# Shaping a minibinder against a bacterial GIY-YIG protein

Our target is a bacterial protein containing a GIY-YIG domain, a fold known from many nucleases. Its site combines an aromatic and leucine patch, a tryptophan-rich helix and an acidic tail.

Here is the target: MYVYITASKTRVIYVGVTNNLLNRIYQHKEGITPGFTQKYKCNRLVYYECHDSPDKAISREKQIKGMSRTKKIYLIEKTNPLWFDLTEWEEWEEWLRLDND

And here is our starting binder, 90 residues long: MSKEELEAKKEKLYDELTIAYNAEVKRVQDFLESIGSDGDDDEKKKRAKRKLKKITTVVQYLTNAKKQKLDEAFLALLIFFLEKMIELLQ

Backbone model:
């Protein structure tokens, strides 16, 4: 069971829980399911946690949803300071090839 | 491929990543020791350090993912990232 955070390119944040993270992320990327993530293009996986109990995952999702935006950003940036899409290798490779910051 | 086979492949790839990363660190350290201190050499040093810092950032993320209990689909994606990163370091 996964608790995850997706973001748009402008860092609009969505928090979710799923038992099948990649399938859920690809559904977000397809953009055919009506809702918040389709409307705001929150389809970039920027954070995840794996929990071995659905109860823990659901409780953690509620905890994260209740965080301020500042605290959510802190959570993301602890492990993913550059807000990479964790499902898109070409984004990481392109960044590694750039001769800048 | 079974989940057990994917886990074994993942463990092998982490060993390979560690070897490749340590070799890259060594290569950058040797480069920095071999160059002088004029203005062109200072920029070359900055580029090498910046590139190594970027590589270290990606390797650290991949290494931190090692402890996650992933399903088969996500495990296959992690294996893909590990393979691509190892190729990039060679």
């Amino acid at each position: 069971m996964y608790v995850y955070i997706t973001a748009s390119k402008t860092r609009v944040i969505y928090v979710g829980v799923t038992n099948n993270l990649l399938n859920r992320i690809y559904q977000h990327k397809e953009g055919i399911t009506p809702g918040f993530t389709q409307k705001y293009k929150c389809n970039r996986l920027v954070y995840y946690e794996c929990h071995d109990s659905p109860d823990k995952a659901i409780s953690r999702e509620k905890q994260i949803k209740g965080m301020s935006r500042t605290k959510k950003i802190y959570l993301i940036e602890k492990t993913n300071p550059l807000w990479f899409d964790l499902t898109e290798w070409e984004e990481w490779e392109e960044w590694l090839r750039l001769d800048n910051d | 491929m079974s989940k057990e086979e994917l886990e074994a492949k993942k463990e092998k790839l982490y060993d390979e990543l560690t070897i490749a990363y340590n070799a890259e660190v060594k290569r950058v350290q040797d480069f920095l020791e071999s160059i002088g201190s004029d203005g062109d050499d200072d920029e070359k040093k900055k580029r090498a350090k910046r590139k190594l810092k970027k590589i270290t950032t990606v390797v650290q993320y991949l290494t931190n993912a090692k402890k996650q209990k992933l399903d088969e689909a996500f495990l296959a994606l992690l294996i893909f990232f590990l393979e691509k990163m190892i190729e990039l370091l060679q």

The patch includes the target's Y2, L21, L22 and Y48. The helix presents W89, W92, W95 and L96, and the tail carries D99, N100 and D101. The binder meets them with its second and third helices and the loop between.

Every structure and every verdict on binding here comes from computation, not experiment. At each step we make substitutions in the binder and compare the result with the working design, the best one so far.

## Step 1: L77V

L77V is predicted to be strongly deleterious. In the binder's third helix, L77 rests against the target's L22 and T87, but with valine we get no reliable model of the complex. Valine is shorter and less comfortable in a helix, and either could matter. We keep leucine.

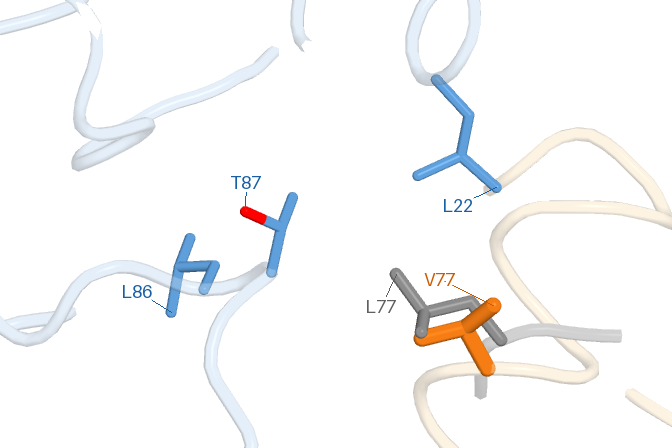
L77V near target L22, L86 and T87, with the old side chain gray, the new one orange and target residues blue. Dashes in these pictures mark polar contacts in a single prediction; the text follows the consensus of the predictions, so the two can differ.

## Step 2: F80A

F80A comes out far behind in the prediction. One turn along, the binder's F80 lies against the target's W89. Alanine removes the ring, and the placement of the binder becomes uncertain. That suggests the aromatic contact matters, and F80 stays.

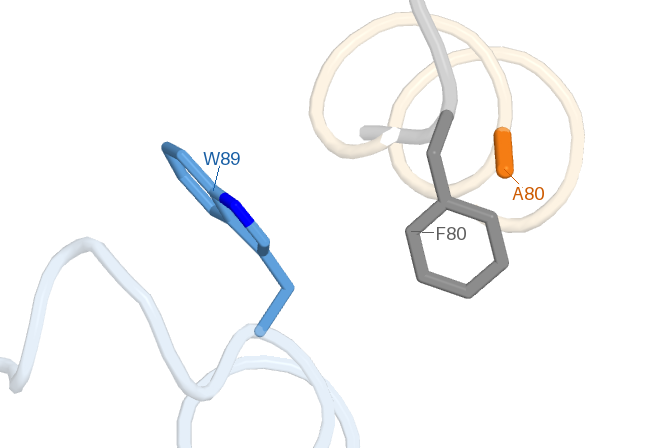
F80A beside the target's W89.

## Step 3: F74Q

With F74Q, the binder is predicted to bind much worse. F74, early in the third helix, nestles among the target's L21, L22, L45 and Y48. The variant has no trustworthy pose, plausibly because a polar amide suits such greasy surroundings poorly. We discard it.

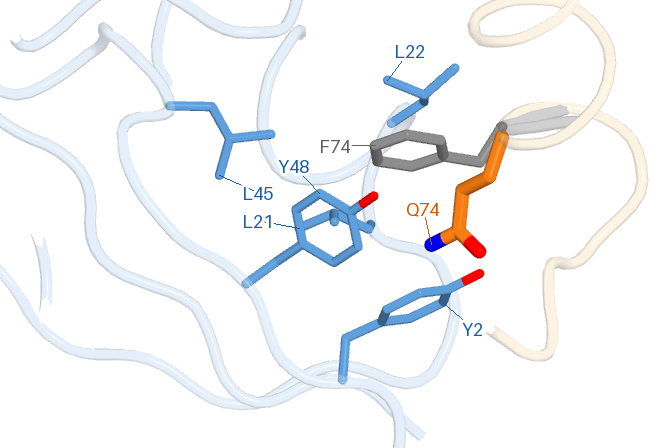
F74Q laid onto the earlier pose, with target Y2, L21, L22, L45 and Y48.

## Step 4: F80Y

F80Y is predicted to be very harmful. Tyrosine retains the ring that meets the target's W89 and adds only a hydroxyl, yet no convincing complex emerges. Being aromatic is apparently not enough, although the contacts don't tell us why. Phenylalanine remains.

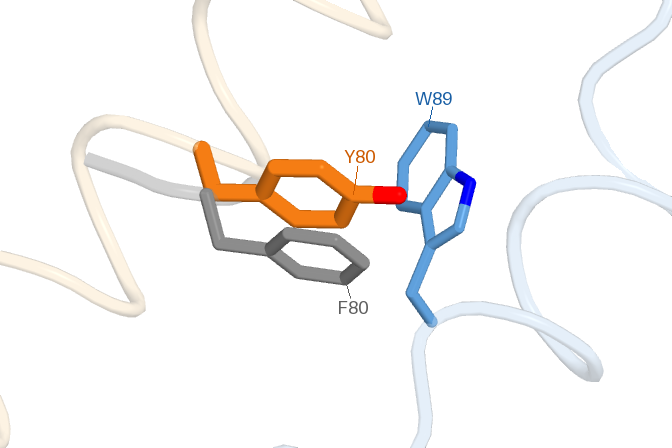
F80Y next to the target's W89.

## Step 5: R47A

R47A is predicted to weaken binding sharply. From the binder's second helix, R47 forms a salt bridge with the target's D99. Alanine offers neither charge nor reach, and the model cannot settle on a pose. The arginine may help secure the acidic tail, and we leave it in place.

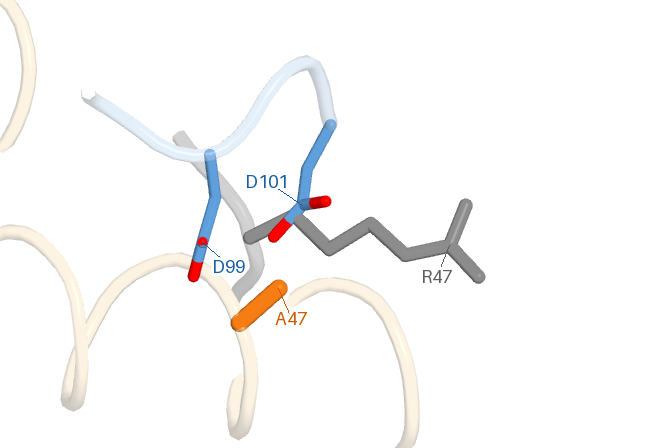
R47A with the target's D99 and D101.

## Step 6: K54R/T57V/E72K/F74M

K54R/T57V/E72K/F74M is predicted to be beneficial. In the second helix, K54 hydrogen-bonds to the backbone of the target's W95, L98 and N100. Arginine instead lies along W95 and L98 and forms a salt bridge with D99. V57 keeps threonine's contact with W95, with a more hydrophobic surface.

In the third helix, flexible M74 retains the target's L21, L22 and Y48 and trades L45 for Y2, while position 72 makes no lasting contact either way. The binder's K51 also gains a hydrogen bond to the target's N100. We can't divide the credit, and all four substitutions enter the working design.

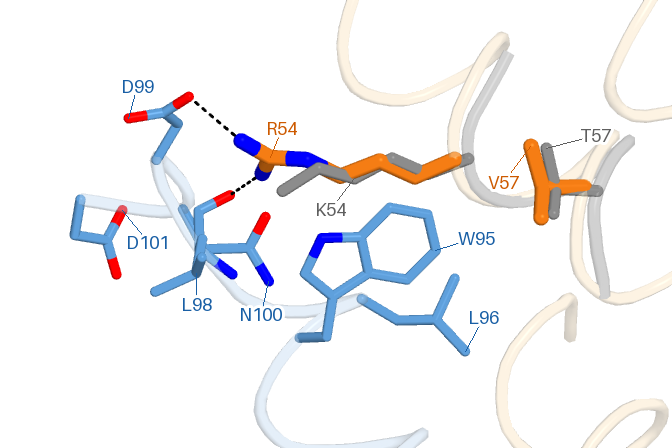
K54R and T57V against target W95, L96, L98, D99, N100 and D101.

## Step 7: F81Y

The prediction puts F81Y behind. F81, in the third helix, contacts the target's T87, E88, W89 and W92. Tyrosine keeps both tryptophans and hydrogen-bonds to the backbone of L86, E88 and W89, but it stops packing against T87 and E88, and the binder's K51 loses its bond to N100. New hydrogen bonds may not repay the cost of burying a hydroxyl. We stay with F81.

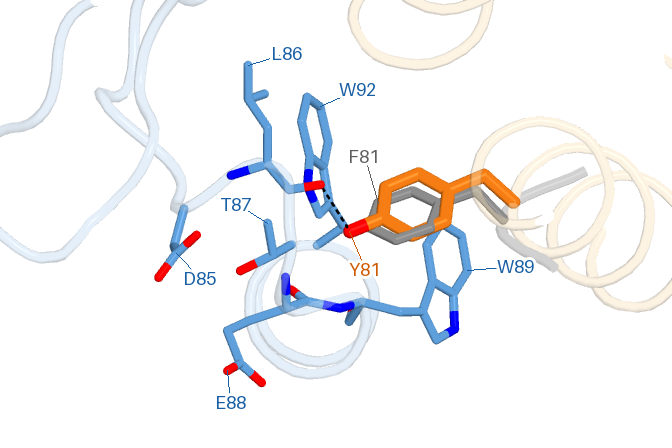
F81Y among target D85, L86, T87, E88, W89 and W92.

## Step 8: R47H/R50S/A65F/F80I

Together, R47H/R50S/A65F/F80I are predicted to be highly deleterious. In the second helix, H47 still touches the target's D99, but S50 gives up arginine's salt bridge to it. F65 gains contact with the target's Y48 as the binder's Q68 loses it, and I80 drops away from W89. The losses at the tail and at W89 echo earlier steps, though neither is isolated here. We take none of these.

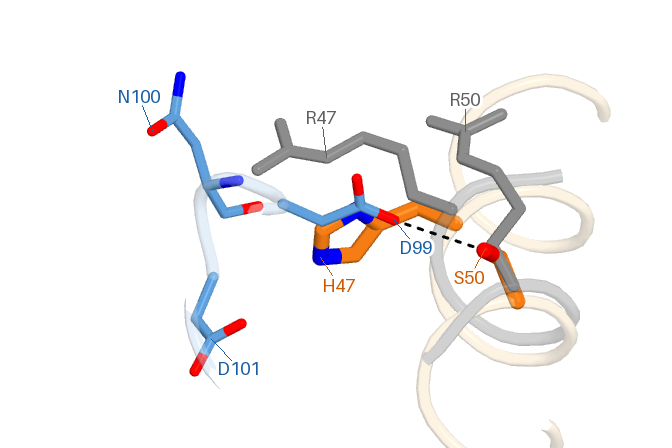
R47H and R50S near target D99, N100 and D101.

## Step 9: R54F/D71F/L77S/K84F

R54F/D71F/L77S/K84F falls far behind in the prediction. No dependable pose remains, so we can only say what is replaced. The binder's R54 pairs with the target's D99, its loop residue D71 bonds to Y2 through the backbone, L77 meets T87, and K84 meets W89. Shrinking L77 is a suspect, given step 1, but the three new rings could also contribute. The set is dropped.

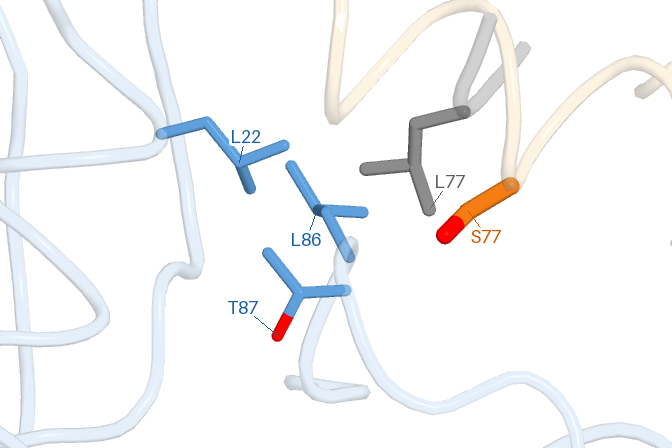
L77S superimposed on the earlier pose, near target L22, L86 and T87.

## Step 10: V58Q/A73I/M74F/K84M

V58Q/A73I/M74F/K84M is predicted to bind far worse. Again the binder's position is unresolved. V58, in the second helix, normally sits against the target's W92, W95 and L96, an unpromising place for glutamine. I73 adds bulk by L22, and M84 removes a charge beside W89. F74 restores a residue the starting design accommodates, so it is a less obvious suspect. The working design stands.

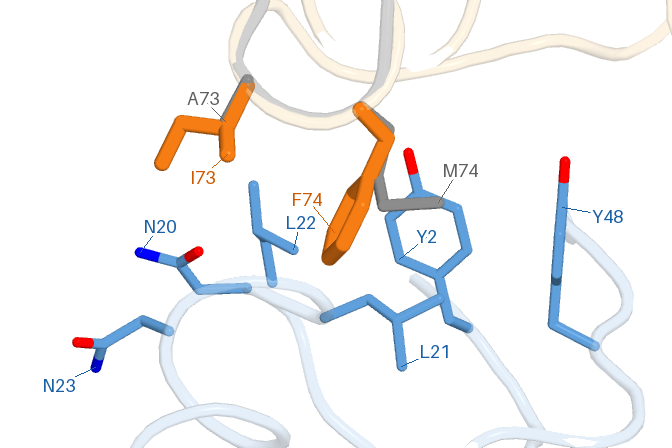
M74F and A73I laid onto the earlier pose, with target Y2, N20, L21, L22, N23 and Y48.

## Step 11: I19A

I19A is predicted to be neutral. In the binder's first helix, neither residue has a stable contact with the target. Elsewhere, the binder's Y61 and Q68 gain hydrogen bonds to Y48, while K51 and R54 lose their polar links to the tail. These shifts may simply cancel, and we retain I19.

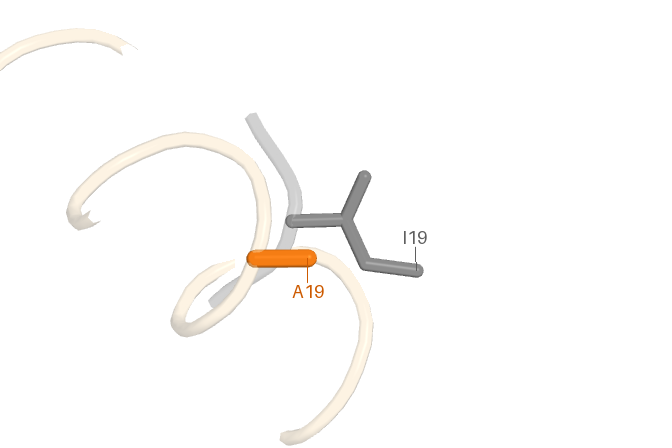
I19A, with no target residue close enough to draw.

## Step 12: R54Q/V57A/Y61H/Q68H

R54Q/V57A/Y61H/Q68H is predicted to weaken binding greatly. Q54 bonds to the backbone of the target's W95 but loses L98 and D99, and A57 only grazes W95. H61 keeps tyrosine's partners, L86 and W92. In the loop, H68 touches Y48 and C50 without glutamine's hydrogen bond. Thinner coverage of the tryptophan helix and tail is one possible cause, and we move on without these changes.

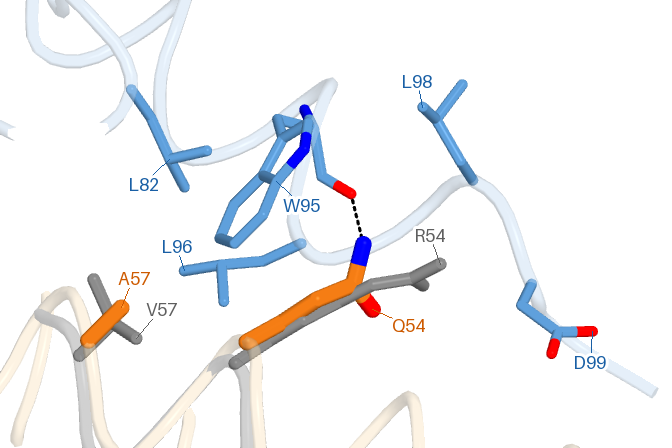
R54Q and V57A near target L82, W95, L96, L98 and D99.

## Step 13: F81L

The prediction finds F81L harmless. Leucine lets go of the target's T87 and E88 but holds W89 and W92, and the binder's V58, L62 and L88 pick up nearby hydrophobic contacts. So this position seems to need a nonpolar side chain more than a ring. With no clear gain, F81 stays.

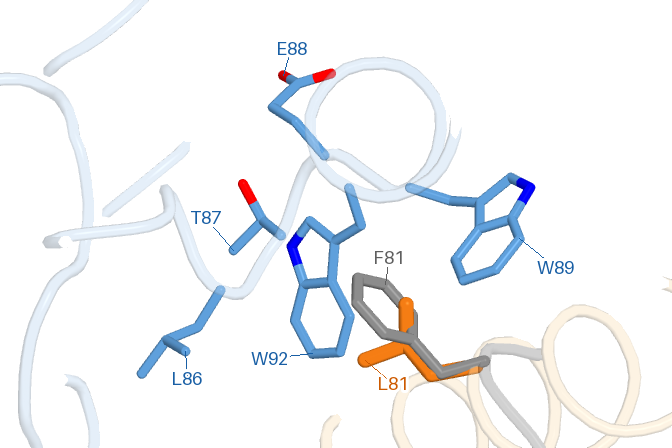
F81L among target L86, T87, E88, W89 and W92.

## Step 14: R50I/I55L/Q68R/K69E

R50I/I55L/Q68R/K69E is predicted to be harmful. I50 exchanges the salt bridge with the target's D99 for contact with L98, and L55 settles against L96. In the loop, R68 hydrogen-bonds to Y48 instead of C50, while E69 puts a negative charge near the target's D52. The binder's K51 and R54 also lose polar links to the tail. Poorer charge matching may outweigh the added packing, and we decline the set.

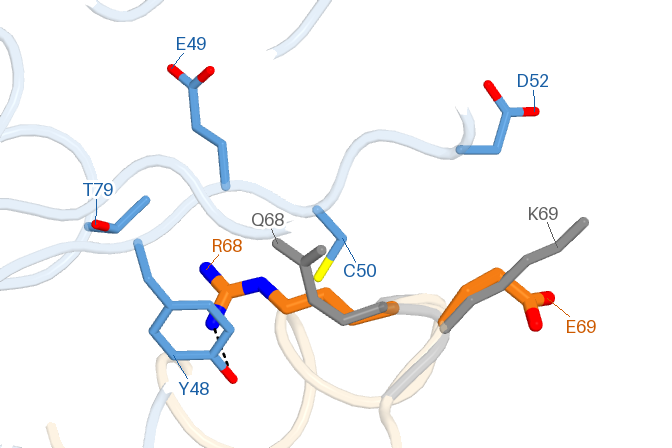
Q68R and K69E near target Y48, E49, C50, D52 and T79.

## Step 15: K51Q

K51Q comes out ahead in the prediction. From the second helix, lysine and glutamine both hydrogen-bond to the target's N100, so the contacts don't explain the gain. We do learn that this position can do without a positive charge, even beside the acidic tail. Q51 joins the working design.

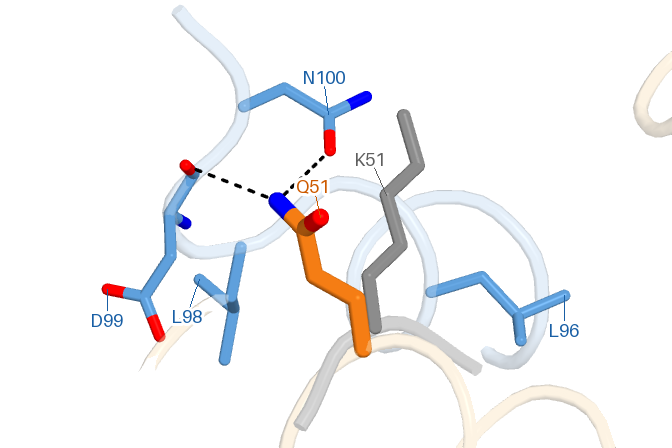
K51Q with target L96, L98, D99 and N100.

## Step 16: E11Q

E11Q is predicted to strengthen binding. This first-helix position has no steady contact before or after. Elsewhere, the binder's Y61 gains the target's N80 and P81, while R47 and R54 lose salt bridges to the tail and Q68 loses its bond to C50. Removing a negative charge might suit this acidic site, but any effect appears indirect. We carry Q11 forward.

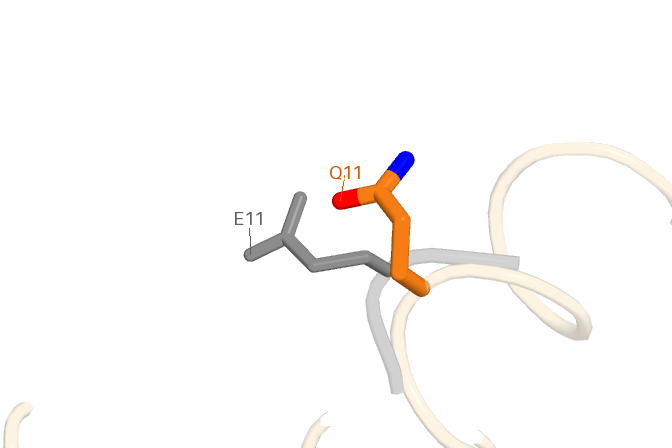
E11Q, with no target residue near enough to show.

## Step 17: R50Q/Y61I/A73E/L88F

In the prediction, R50Q/Y61I/A73E/L88F is neutral. Q50 gives up bonds to the target's D99 and D101. I61 loses tyrosine's hydrogen bonds but still meets P81, F84 and W92, and E73 scarcely reaches L22. Meanwhile F88, at the end of the third helix, adds R97 to its L96 contact, and the binder's V57, V58 and N64 gain packing. Gains may offset losses, and the working design is unchanged.

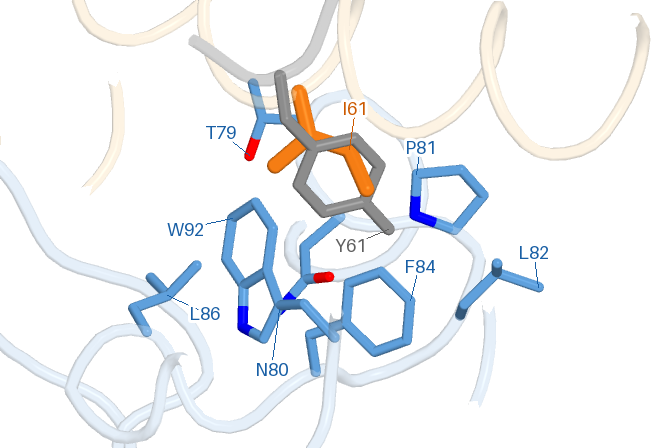
Y61I among target T79, N80, P81, L82, F84, L86 and W92.

## Step 18: F81D

With F81D, the design is predicted to bind worse. Aspartate keeps only the target's W89 from phenylalanine's partners, and the binder's Y61 slips off N80 and P81. A short carboxylate probably fits badly between tryptophans and near the target's E88, consistent with a nonpolar preference here. We keep F81.

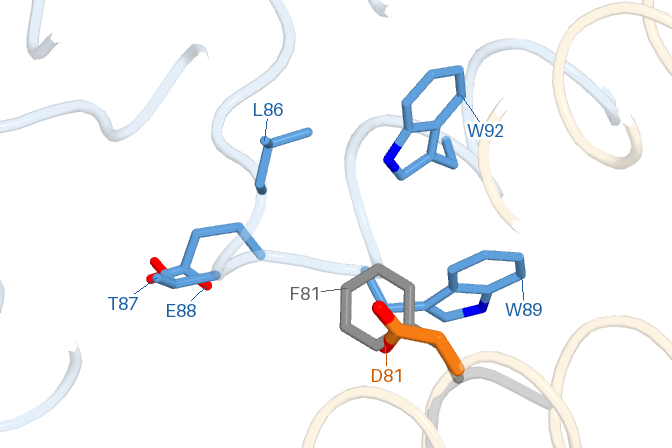
F81D among target L86, T87, E88, W89 and W92.

## Step 19: I55L/M74Y/F81Q/L88N

I55L/M74Y/F81Q/L88N is predicted to be severely deleterious. The complex has no credible pose. L55 is a conservative change near the target's L96, but the others bring polar groups to hydrophobic contacts: Y74 by L21 and L22, Q81 by W89 and W92, and N88 by L96. That is a plausible collective cause, and we reject the set.

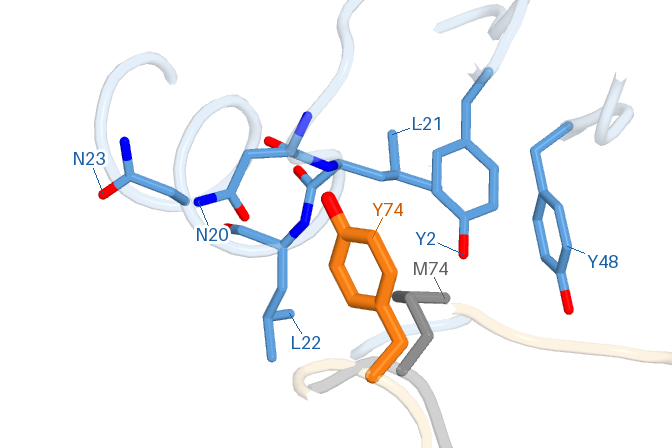
M74Y placed on the earlier pose, with target Y2, N20, L21, L22, N23 and Y48.

## The resulting design

The best design is the one from step 16, carrying E11Q/K51Q/K54R/T57V/E72K/F74M. It comes out far ahead of the start in the prediction, with a confidently modelled interface.

Its sequence is: MSKEELEAKKQKLYDELTIAYNAEVKRVQDFLESIGSDGDDDEKKKRAKRQLKRITVVVQYLTNAKKQKLDKAMLALLIFFLEKMIELLQ

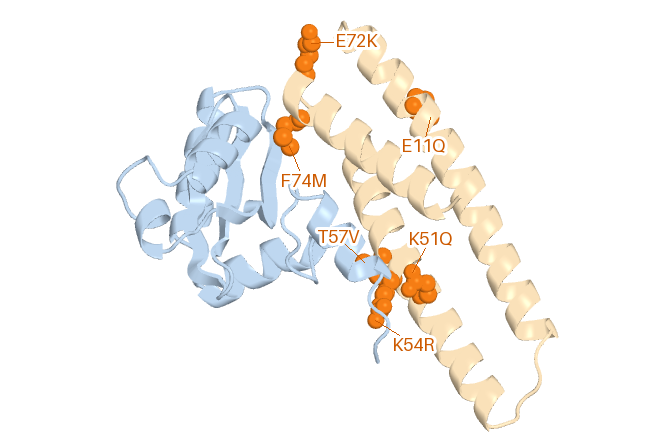
The final complex, with the target pale blue, the binder pale orange and side chains that differ from the start as orange spheres.

## What this target wants

The predictions favor a nonpolar face on the binder's third helix: methionine or phenylalanine at 74 for the target's L21, L22 and Y48, leucine at 77 by T87, phenylalanine at 80 against W89, and phenylalanine or leucine at 81 for W89 and W92. In the model, the binder's V57, V58, Y61, M85 and L88 extend this cover along the tryptophan helix, while its loop meets Y2, Y48 and D52.

Toward the acidic tail, the predictions favor arginine at 47, although its salt bridges vary between models. The best design also has arginines at 50 and 54, neither tested alone, and R50 can go in a neutral combination. Positive charge isn't preferred everywhere, since glutamine is favored at 51. It is also favored over glutamate at 11, away from the interface.

What the predictions tell us to avoid is shortening 47, 77 or 80, and putting polar groups at 74, 80 or 81, where even an extra hydroxyl can be costly.